Substitutions at a Helical Binder's Interface: A Guided Exercise

Target, a PEBP family protein from Micrococcales (possibly one domain of it): MLEHLLGRLLKNVHSSEAKSCWYAPELAAPQTLQLSSTAFDDEGDIPLLHSGKGRGDNLSPALAWSDPPEETKQFLFILEDVDVPMPRPILHTVALISASRLGLEQGELSRESADIRFLPAAFGSRGYRGPRPLPQHGPHRYRFQLFALDRELGTDTPKFAKLLGKLDGRVLARGLYTGVQEQR
Starting binder, a 65-residue minibinder: MSREERERRAERRVRRYARSPLGRLYYLYELLRWDPGDDEDPEFAQNRAAQFAAYLRVVRELARR

Predicted complex (target, then binder):
């Protein structure tokens, strides 16, 4: 298959992990949100159920987190693939989540959830886009990143770069949970 | 956001993410297969069309060199 050849040719090409949202100064904060999942262990394999259409069912995994700082007004959630053969990680999901939540049940990272607002991610997509790593390219790390904000972001759907500009000094706490998937 | 503005943003992304011939091929591969998600999202269809148009313009521009 052409994609398998592409994966082999690009096997040693990976995005710069330093370009991940996790290392953006605007998102710096104490890592005091403890994330967990019943779907997979941290740094563990993500089940096919949570893979994007054509590989899995595109159901978001269950995710839970510890109590945020009392001042928290909203969460920012970012899902990145940090191993794509591009200069920068690719954004699978960008979402604003109600501060009243301490987690997401399976499939709840969806446009049907009234307390979740999606911002544009890769190619302008909104919603959860599960793992579909390039075949023959090795394991890809998918970073589930949660940021507790001291304010609700406005009704506009800002561009991601403009969003970061609004967040400098506004992130109270953050958490990271990493899943891995490889398609042979 | 206007169509022209959407296309300009897309051109910047293509130039940033697809810097070599092989990298451009991978970018096209992802662009064409990226899951549209909910079929009722007309904004995604417009964004994808704009990005494909931007991709072709950038590749044609580089080929003139």
């Amino acid at each position: 298959m052409l994609e398998h050849l592409l994966g082999r040719l690009l096997k040693n090409v990976h995005s710069s992990e330093a370009k991940s949202c996790w290392y953006a100064p605007e998102l710096a904060a104490p890592q005091t949100l403890q994330l967990s999942s019943t779907a997979f262990d941290d740094e563990g394999d993500i089940p096919l159920l949570h893979s994007g259409k054509g590989r899995g069912d595109n159901l978001s995994p269950a995710l839970a987190w510890s109590d945020p700082p009392e001042e928290t007004k909203q969460f920012l959630f970012i899902l990145e693939d940090v191993d794509v053969p591009m200069p920068r990680p690719i954004l699978h999901t960008v979402a604003l989540i109600s501060a009243s939540r301490l987690g997401l049940e399976q499939g709840e990272l969806s446009r049907e959830s009234a307390d979740i607002r999606f911002l544009p991610a890769a190619f302008g997509s909104r919603g959860y886009r599960g793992p579909r790593p390039l075949p023959q390219h090795g394991p890809h790390r998918y970073r589930f990143q949660l940021f507790a904000l001291d304010r609700e972001l406005g009704t506009d759907t800002p561009k991601f770069a403009k969003l970061l500009g609004k967040l400098d000094g506004r992130v109270l706490a953050r958490g990271l949970y990493t899943g891995v998937q490889e398609q042979r | 956001m206007s169509r022209e503005e959407r296309e300009r943003r897309a051109e910047r992304r293509v130039r940033r993410y697809a810097r070599s011939p092989l990298g451009r091929l991978y970018y096209l591969y992802e662009l064409l297969r990226w899951d549209p998600g909910d079929d009722e999202d007309p904004e995604f269809a417009q964004n994808r069309a704009a990005q494909f148009a931007a991709y072709l313009r950038v590749v044609r521009e580089l080929a003139r060199r």

The starting binder is modelled as three helices. Its first helix lies near the target's Met86 and Arg88. The second runs over Leu6, Leu9, Leu10, Pro85 and Phe123, and the loop after it places Trp34 among Ile90, His92, Ala122, Phe123 and Arg129. The third helix returns to Phe123 and Ser125. Much of the rest of the site is basic: Lys53, Arg111, Arg126, Arg129, Arg132 and Lys159 all lie within or beside it.

Nothing here was measured: the structures are computed, and each effect comes from comparing how a structure prediction model rates the interfaces. Every variant is built on the running best, which changes only when a variant is predicted to beat it. Try to answer each question before reading on.

1. Binder Gln51, on helix 3, lies against the target's Phe123. What does glutamine 51 to histidine do? Prediction: the variant is predicted to bind better and becomes the running best. His51 still touches Phe123, so the list of contacts does not change. One plausible reason is that an aromatic ring suits a phenylalanine neighbor better than a flexible amide does.

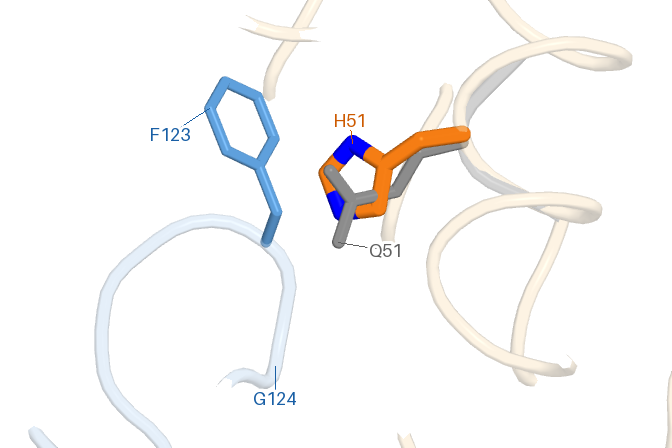
Close-up of glutamine 51 to histidine, old side chain gray and new one orange, with the target's Phe123 and Gly124 in blue. The close-ups each come from a single predicted structure, whose polar contacts are dashed; only those that persist from model to model count as bonds in the text.

2. Tyr17, on helix 1, packs against the target's Met86, Pro87 and Arg88. Arg33, at the end of helix 2, hydrogen-bonds to Arg132 through both its backbone and its side chain, despite the like charges. What if tyrosine 17 to arginine and arginine 33 to aspartate are made together? Prediction: computed binding goes down, and the running best stays. Asp33 gains a salt bridge with Arg132, but Arg17 keeps only a slight contact with Pro87. The new charge pair apparently does not make up for what is lost, though the two effects cannot be separated.

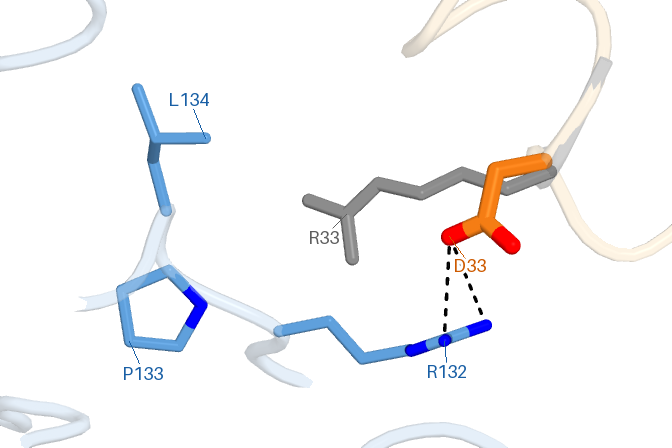
Close-up of arginine 33 to aspartate, with the target's Arg132, Pro133 and Leu134.

3. Tyr26, in the middle of helix 2, is surrounded by the target's Leu6, Leu10, Pro85, Met86 and Leu134, while Arg33 holds Arg132 as before. How does the interface take tyrosine 26 to glutamate plus arginine 33 to tryptophan? Prediction: this is a much poorer predicted binder, and it is dropped. The model places neither new side chain with confidence, so new contacts cannot be read. A charged glutamate is probably a bad match for so greasy a pocket, but the tryptophan may share the blame.

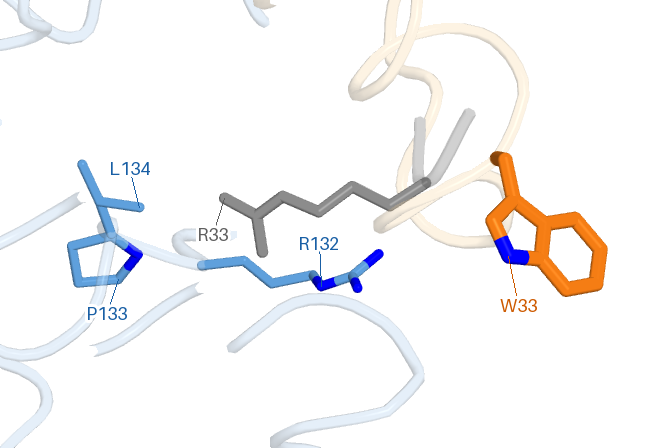
Close-up of arginine 33 to tryptophan, the variant laid onto the earlier design's pose, with the target's Arg132, Pro133 and Leu134.

4. Arg9, on helix 1, sits against the target's Lys159, positive beside positive. Asn47, on helix 3, only grazes Phe123 and Gly124. What do arginine 9 to aspartate and asparagine 47 to serine do as a pair? Prediction: the modelled interaction gets stronger, and both substitutions are carried forward. Asp9 forms a salt bridge with Lys159, and the Ser47 side chain hydrogen-bonds to the backbone of Phe123. Replacing repulsion with attraction likely helps, but the pair does not show how much each change contributes.

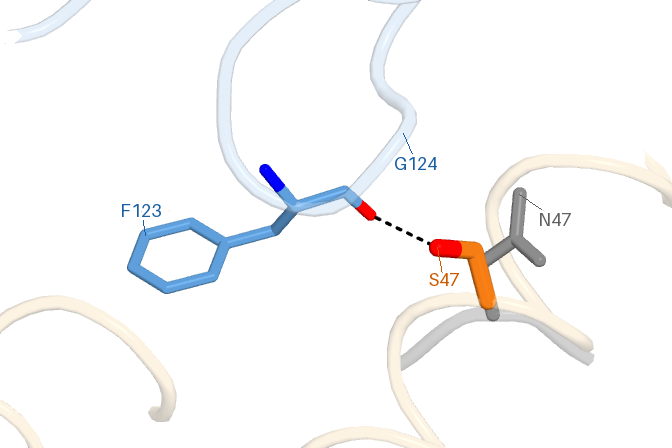
Close-up of asparagine 47 to serine, with the target's Phe123 and Gly124.

5. Ser2 lies in the loose start of the chain and has no steady contact with the target. Does serine 2 to threonine matter? Prediction: binding is essentially unchanged, and the running best stays. Thr2 has no steady contact either, which fits a small polar residue replacing another away from the interface.

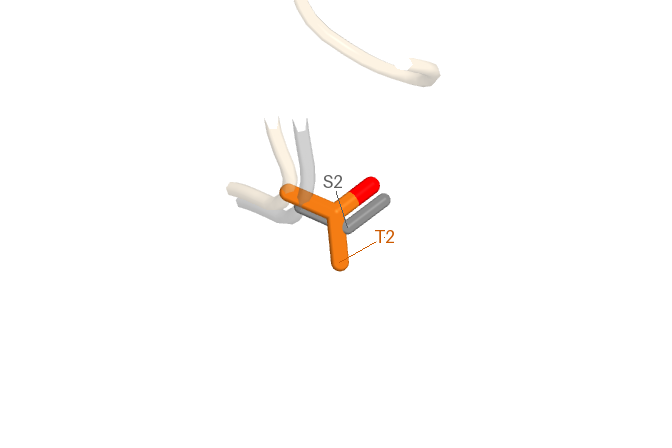
Close-up of serine 2 to threonine, with no target residue close enough to be drawn.

6. Tyr17 packs against the target's Met86 and Arg88, and Ser47 now hydrogen-bonds to the backbone of Phe123. What if both become acidic, tyrosine 17 to aspartate and serine 47 to aspartate? Prediction: computed binding stays about level, so the variant is not adopted. Asp17 keeps Met86 but loses Arg88; Asp47 gives up the hydrogen bond and rests on Gly124. The contacts do not explain the even result, and two opposing effects could be hidden in it.

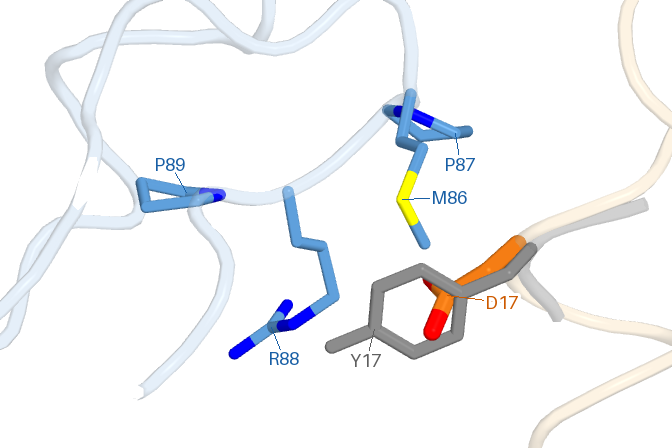
Close-up of tyrosine 17 to aspartate, with the target's Met86, Pro87, Arg88 and Pro89.

7. Asp35, in the loop after helix 2, packs against the target's Lys53 and Arg129 and hydrogen-bonds to Arg129 through its backbone. Can aspartate 35 to glutamate, with the same charge on a longer chain, replace it? Prediction: the variant is predicted to bind worse and is set aside. Glu35 keeps the backbone hydrogen bond but loses the packing on both residues, and neighboring Trp34 and Pro36 lose hydrogen bonds as well. Since the charge is unchanged, the extra length is the likely problem.

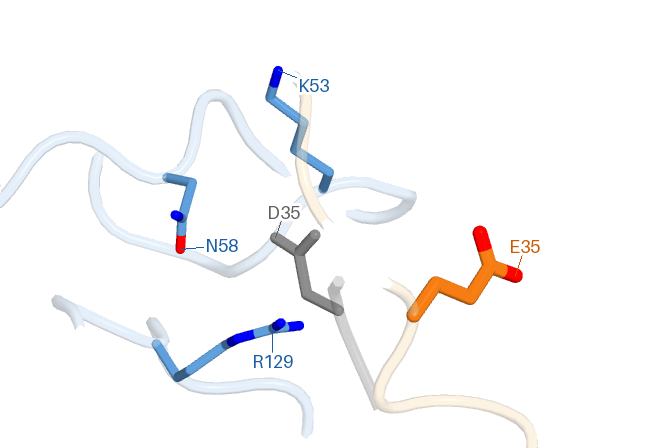
Close-up of aspartate 35 to glutamate, with the target's Lys53, Asn58 and Arg129.

8. Asp41, in the loop before helix 3, packs on the target's Arg111 and forms a salt bridge with it. What follows from aspartate 41 to arginine? Prediction: the modelled interaction gets weaker, and the running best stands. Arg41 now lies close to both Arg111 and Arg126, so repulsion between like charges probably replaces the salt bridge.

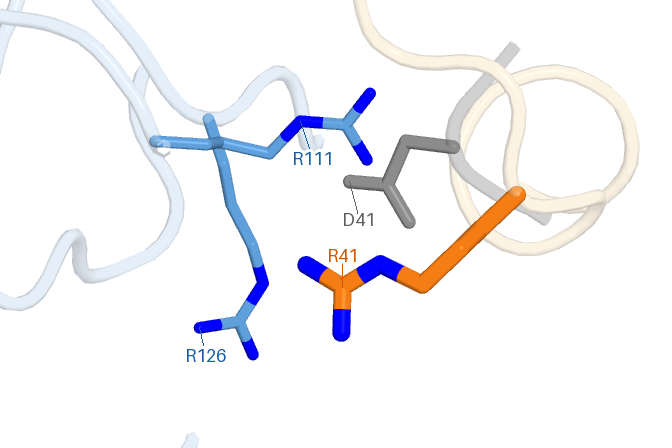
Close-up of aspartate 41 to arginine, with the target's Arg111 and Arg126.

9. Back to Asp35, beside Lys53 and Arg129. What about reversing its charge, aspartate 35 to arginine? Prediction: this is a poorer predicted binder and is not kept. Arg35 still packs on Lys53 and keeps its backbone hydrogen bond to Arg129, but it brings a positive charge near the target's Arg132. In so basic a corner, that is a likely cost.

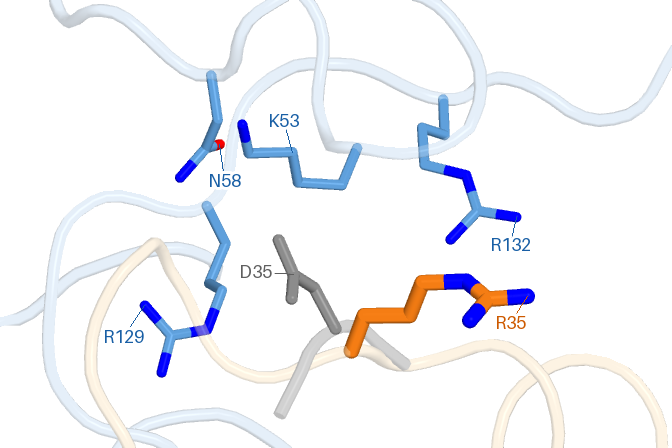
Close-up of aspartate 35 to arginine, with the target's Lys53, Asn58, Arg129 and Arg132.

10. Arg12, on helix 1, lies near the like-charged Lys159, and Tyr27, on helix 2, packs on Phe123. How do arginine 12 to proline and tyrosine 27 to methionine fare together? Prediction: the pair is predicted to impair binding severely, and it is rejected. Pro12 has no steady target contact, and Met27 touches Met86 and Phe123 only lightly. Proline tends to disrupt helices, which may contribute, but this variant cannot say which substitution does the damage.

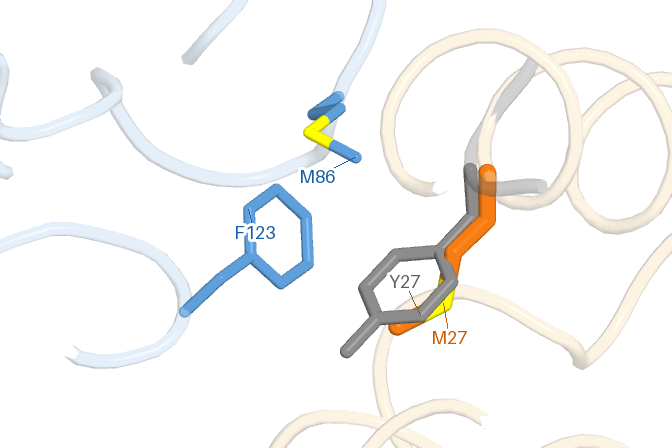
Close-up of tyrosine 27 to methionine, with the target's Met86 and Phe123.

11. Tyr29, on helix 2, hydrogen-bonds to the target's Glu3 and packs on Glu3, Leu6 and Leu134. Arg12 is still near Lys159. What do arginine 12 to tyrosine and tyrosine 29 to phenylalanine do? Prediction: computed binding goes down, and the running best stays. Tyr12 finds no steady contact. Phe29 keeps Glu3 and Leu6 but lacks the hydroxyl needed for the hydrogen bond, and it loses Leu134. Either position could be responsible.

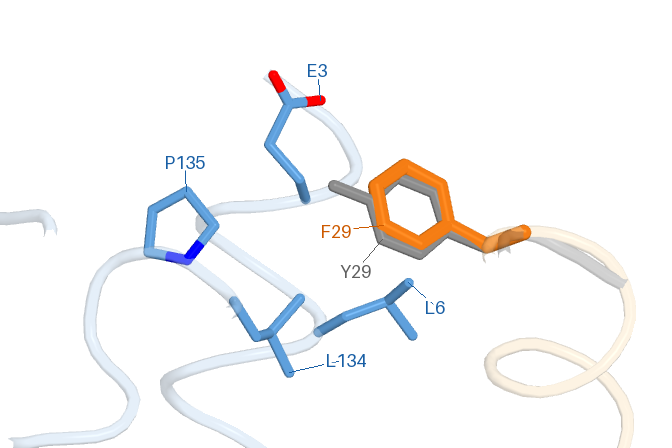
Close-up of tyrosine 29 to phenylalanine, with the target's Glu3, Leu6, Leu134 and Pro135.

12. Now Tyr27 is changed alone, again starting from its packing on Phe123: what does tyrosine 27 to leucine do? Prediction: the variant is a far poorer predicted binder and is discarded. Leu27 still packs on Phe123, so contact alone does not account for the drop. The missing aromatic ring is a reasonable suspect.

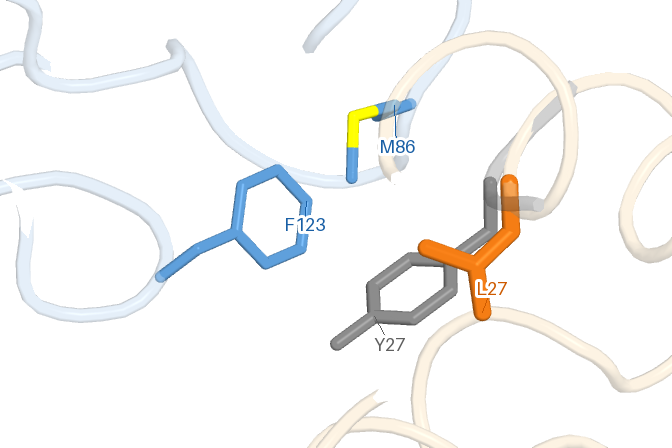
Close-up of tyrosine 27 to leucine, with the target's Met86 and Phe123.

13. Leu31, on helix 2, packs on Phe123, and Pro36, in the following loop, hydrogen-bonds to Arg129 through its backbone. What if both become isoleucine, leucine 31 to isoleucine and proline 36 to isoleucine? Prediction: the modelled interaction gets much weaker, and neither is carried forward. Ile31 still meets Phe123. Ile36 packs on Lys53 but loses the backbone hydrogen bond, and Asp35 loses its contacts with Lys53 and Arg129. The loop may have shifted, though the two substitutions are not separated.

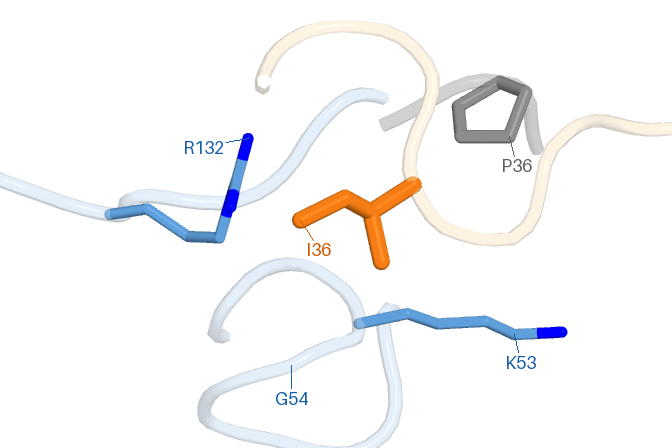
Close-up of proline 36 to isoleucine, the old binder laid onto the new pose, with the target's Lys53, Gly54 and Arg132.

14. Trp34 packs on Ile90, His92, Ala122, Phe123 and Arg129, and its side chain hydrogen-bonds to Ser125 and to the backbone of Ala122. Is a smaller aromatic enough, as in tryptophan 34 to phenylalanine? Prediction: it is predicted to bind far worse, and the running best holds. Phe34 still packs on Ala122, Phe123, Ser125 and Arg129, but it no longer reaches Ile90 or His92, and its side chain cannot hydrogen-bond. Lost size and polarity together probably explain the drop.

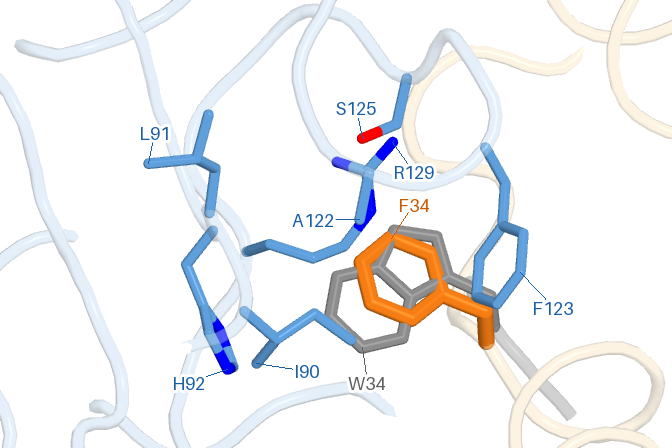
Close-up of tryptophan 34 to phenylalanine, with the target's Ile90, Leu91, His92, Ala122, Phe123, Ser125 and Arg129.

15. Arg19, in the loop between helices 1 and 2, packs on Pro87, and the Arg33 side chain hydrogen-bonds to the backbone of Arg132. What do arginine 19 to glutamate and arginine 33 to isoleucine do? Prediction: the pair is predicted to impair binding and is not adopted. Glu19 has no steady contact. Ile33 still packs on Arg132, but its side chain cannot hydrogen-bond, a likely part of the loss. The share due to position 19 stays unknown.

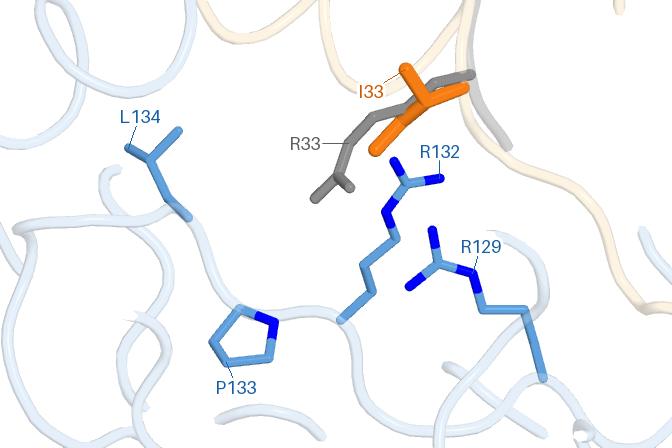
Close-up of arginine 33 to isoleucine, with the target's Arg129, Arg132, Pro133 and Leu134.

16. Arg13, on helix 1, and Gly23, on helix 2, have no steady target contacts. What happens with arginine 13 to serine and glycine 23 to glutamine? Prediction: computed binding goes up, and both substitutions join the running best. Ser13 still touches nothing steadily, while the Gln23 side chain hydrogen-bonds to the backbone of Pro85. That new bond is the likelier source of the gain, but the pair leaves it unproven.

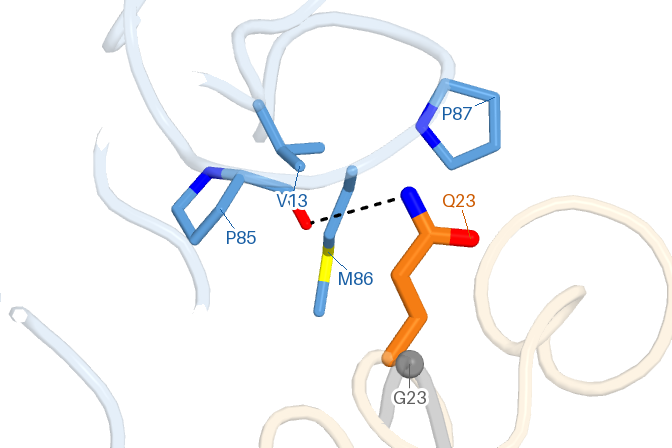
Close-up of glycine 23 to glutamine, with the target's Val13, Pro85, Met86 and Pro87.

17. Arg19 packs on Pro87, and Asp41 forms salt bridges with Arg111 and Arg126. Would aromatics serve here, with arginine 19 to phenylalanine and aspartate 41 to tyrosine? Prediction: this is a poorer predicted binder, and the running best remains. Phe19 keeps Pro87, and Tyr41 packs on Arg111, Phe118 and Arg126. But an uncharged tyrosine cannot form those salt bridges, which may outweigh the added packing.

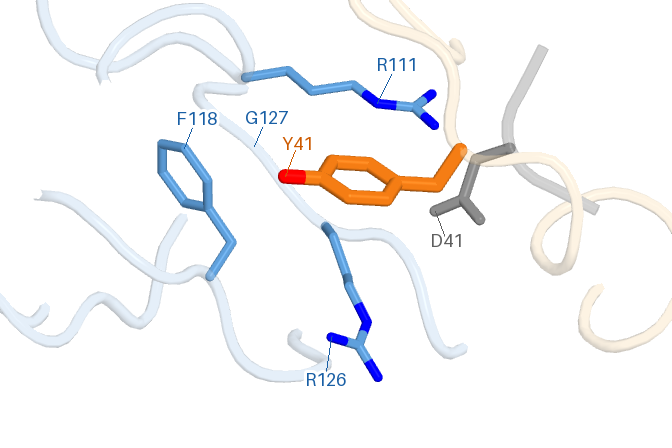
Close-up of aspartate 41 to tyrosine, with the target's Arg111, Phe118, Arg126 and Gly127.

18. Tyr29 now packs on Glu3 and Leu6. What does tyrosine 29 to aspartate do on its own? Prediction: binding comes out about the same, so the running best is kept. Asp29 touches Glu3 but loses Leu6, and it sets two negative charges close together. That would be expected to hurt, and the contacts do not explain why it doesn't.

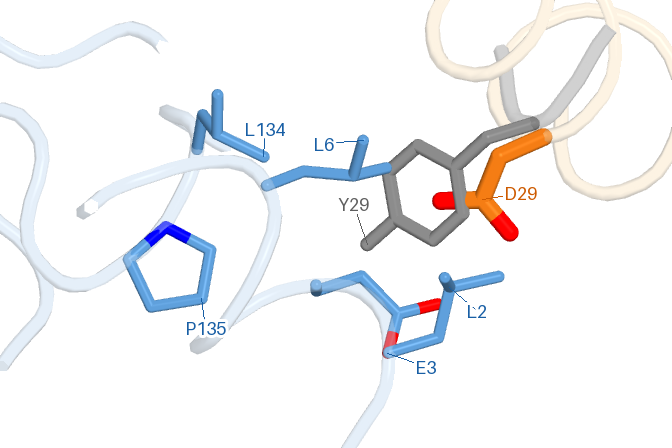
Close-up of tyrosine 29 to aspartate, with the target's Leu2, Glu3, Leu6, Leu134 and Pro135.

The overall best is the variant from question 16, which carries Asp9, Ser13, Gln23, Ser47 and His51. It is predicted to bind far better than the starting design. Final binder: MSREERERDAERSVRRYARSPLQRLYYLYELLRWDPGDDEDPEFAQSRAAHFAAYLRVVRELARR

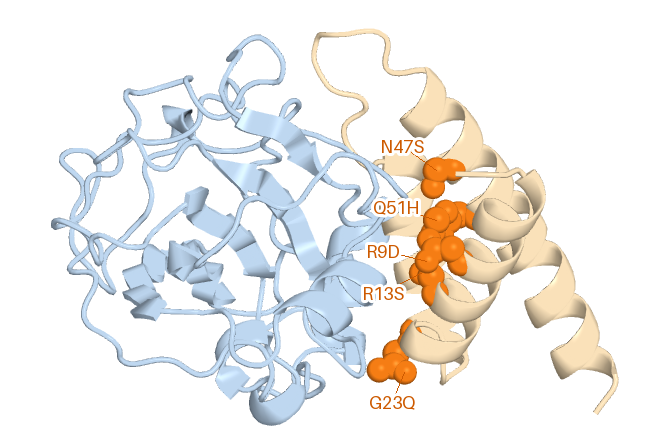
The whole final complex, target pale blue and binder pale orange, with the side chains that differ from the start as orange spheres.

What does this target want from a binder? The predictions favor a large aromatic anchor at the center. Trp34 is the clearest case, since even phenylalanine falls far short. Tyr27 also looks important beside Phe123: leucine alone is much worse, and methionine is too, though in a pair. Histidine at 51, next to the same phenylalanine, is favored over glutamine.

Around that center, the target's basic residues favor well-placed acids. Asp35 does better than either glutamate or arginine, so both its length and its charge seem to matter. Asp41, facing Arg111 and Arg126, does better than arginine, and probably better than tyrosine. Asp9 opposite Lys159 belongs to an improving pair. Yet a salt bridge is no guarantee: Arg33 does better than aspartate, tryptophan or isoleucine in the variants tried, although each came with a second substitution.

Small polar side chains that reach the target's backbone also look useful, as with Gln23 at Pro85 and Ser47 at Phe123, though neither was tested alone. Positions 2 and 29 tolerate the single changes tried, threonine and aspartate.

The predictions advise against shrinking Trp34, removing the ring at 27, or adding positive charge at 35 or 41. They also give reason for caution about a charge in the greasy pocket around Tyr26, proline within helix 1, and changes to Leu31 and Pro36, where paired substitutions leave the cause open.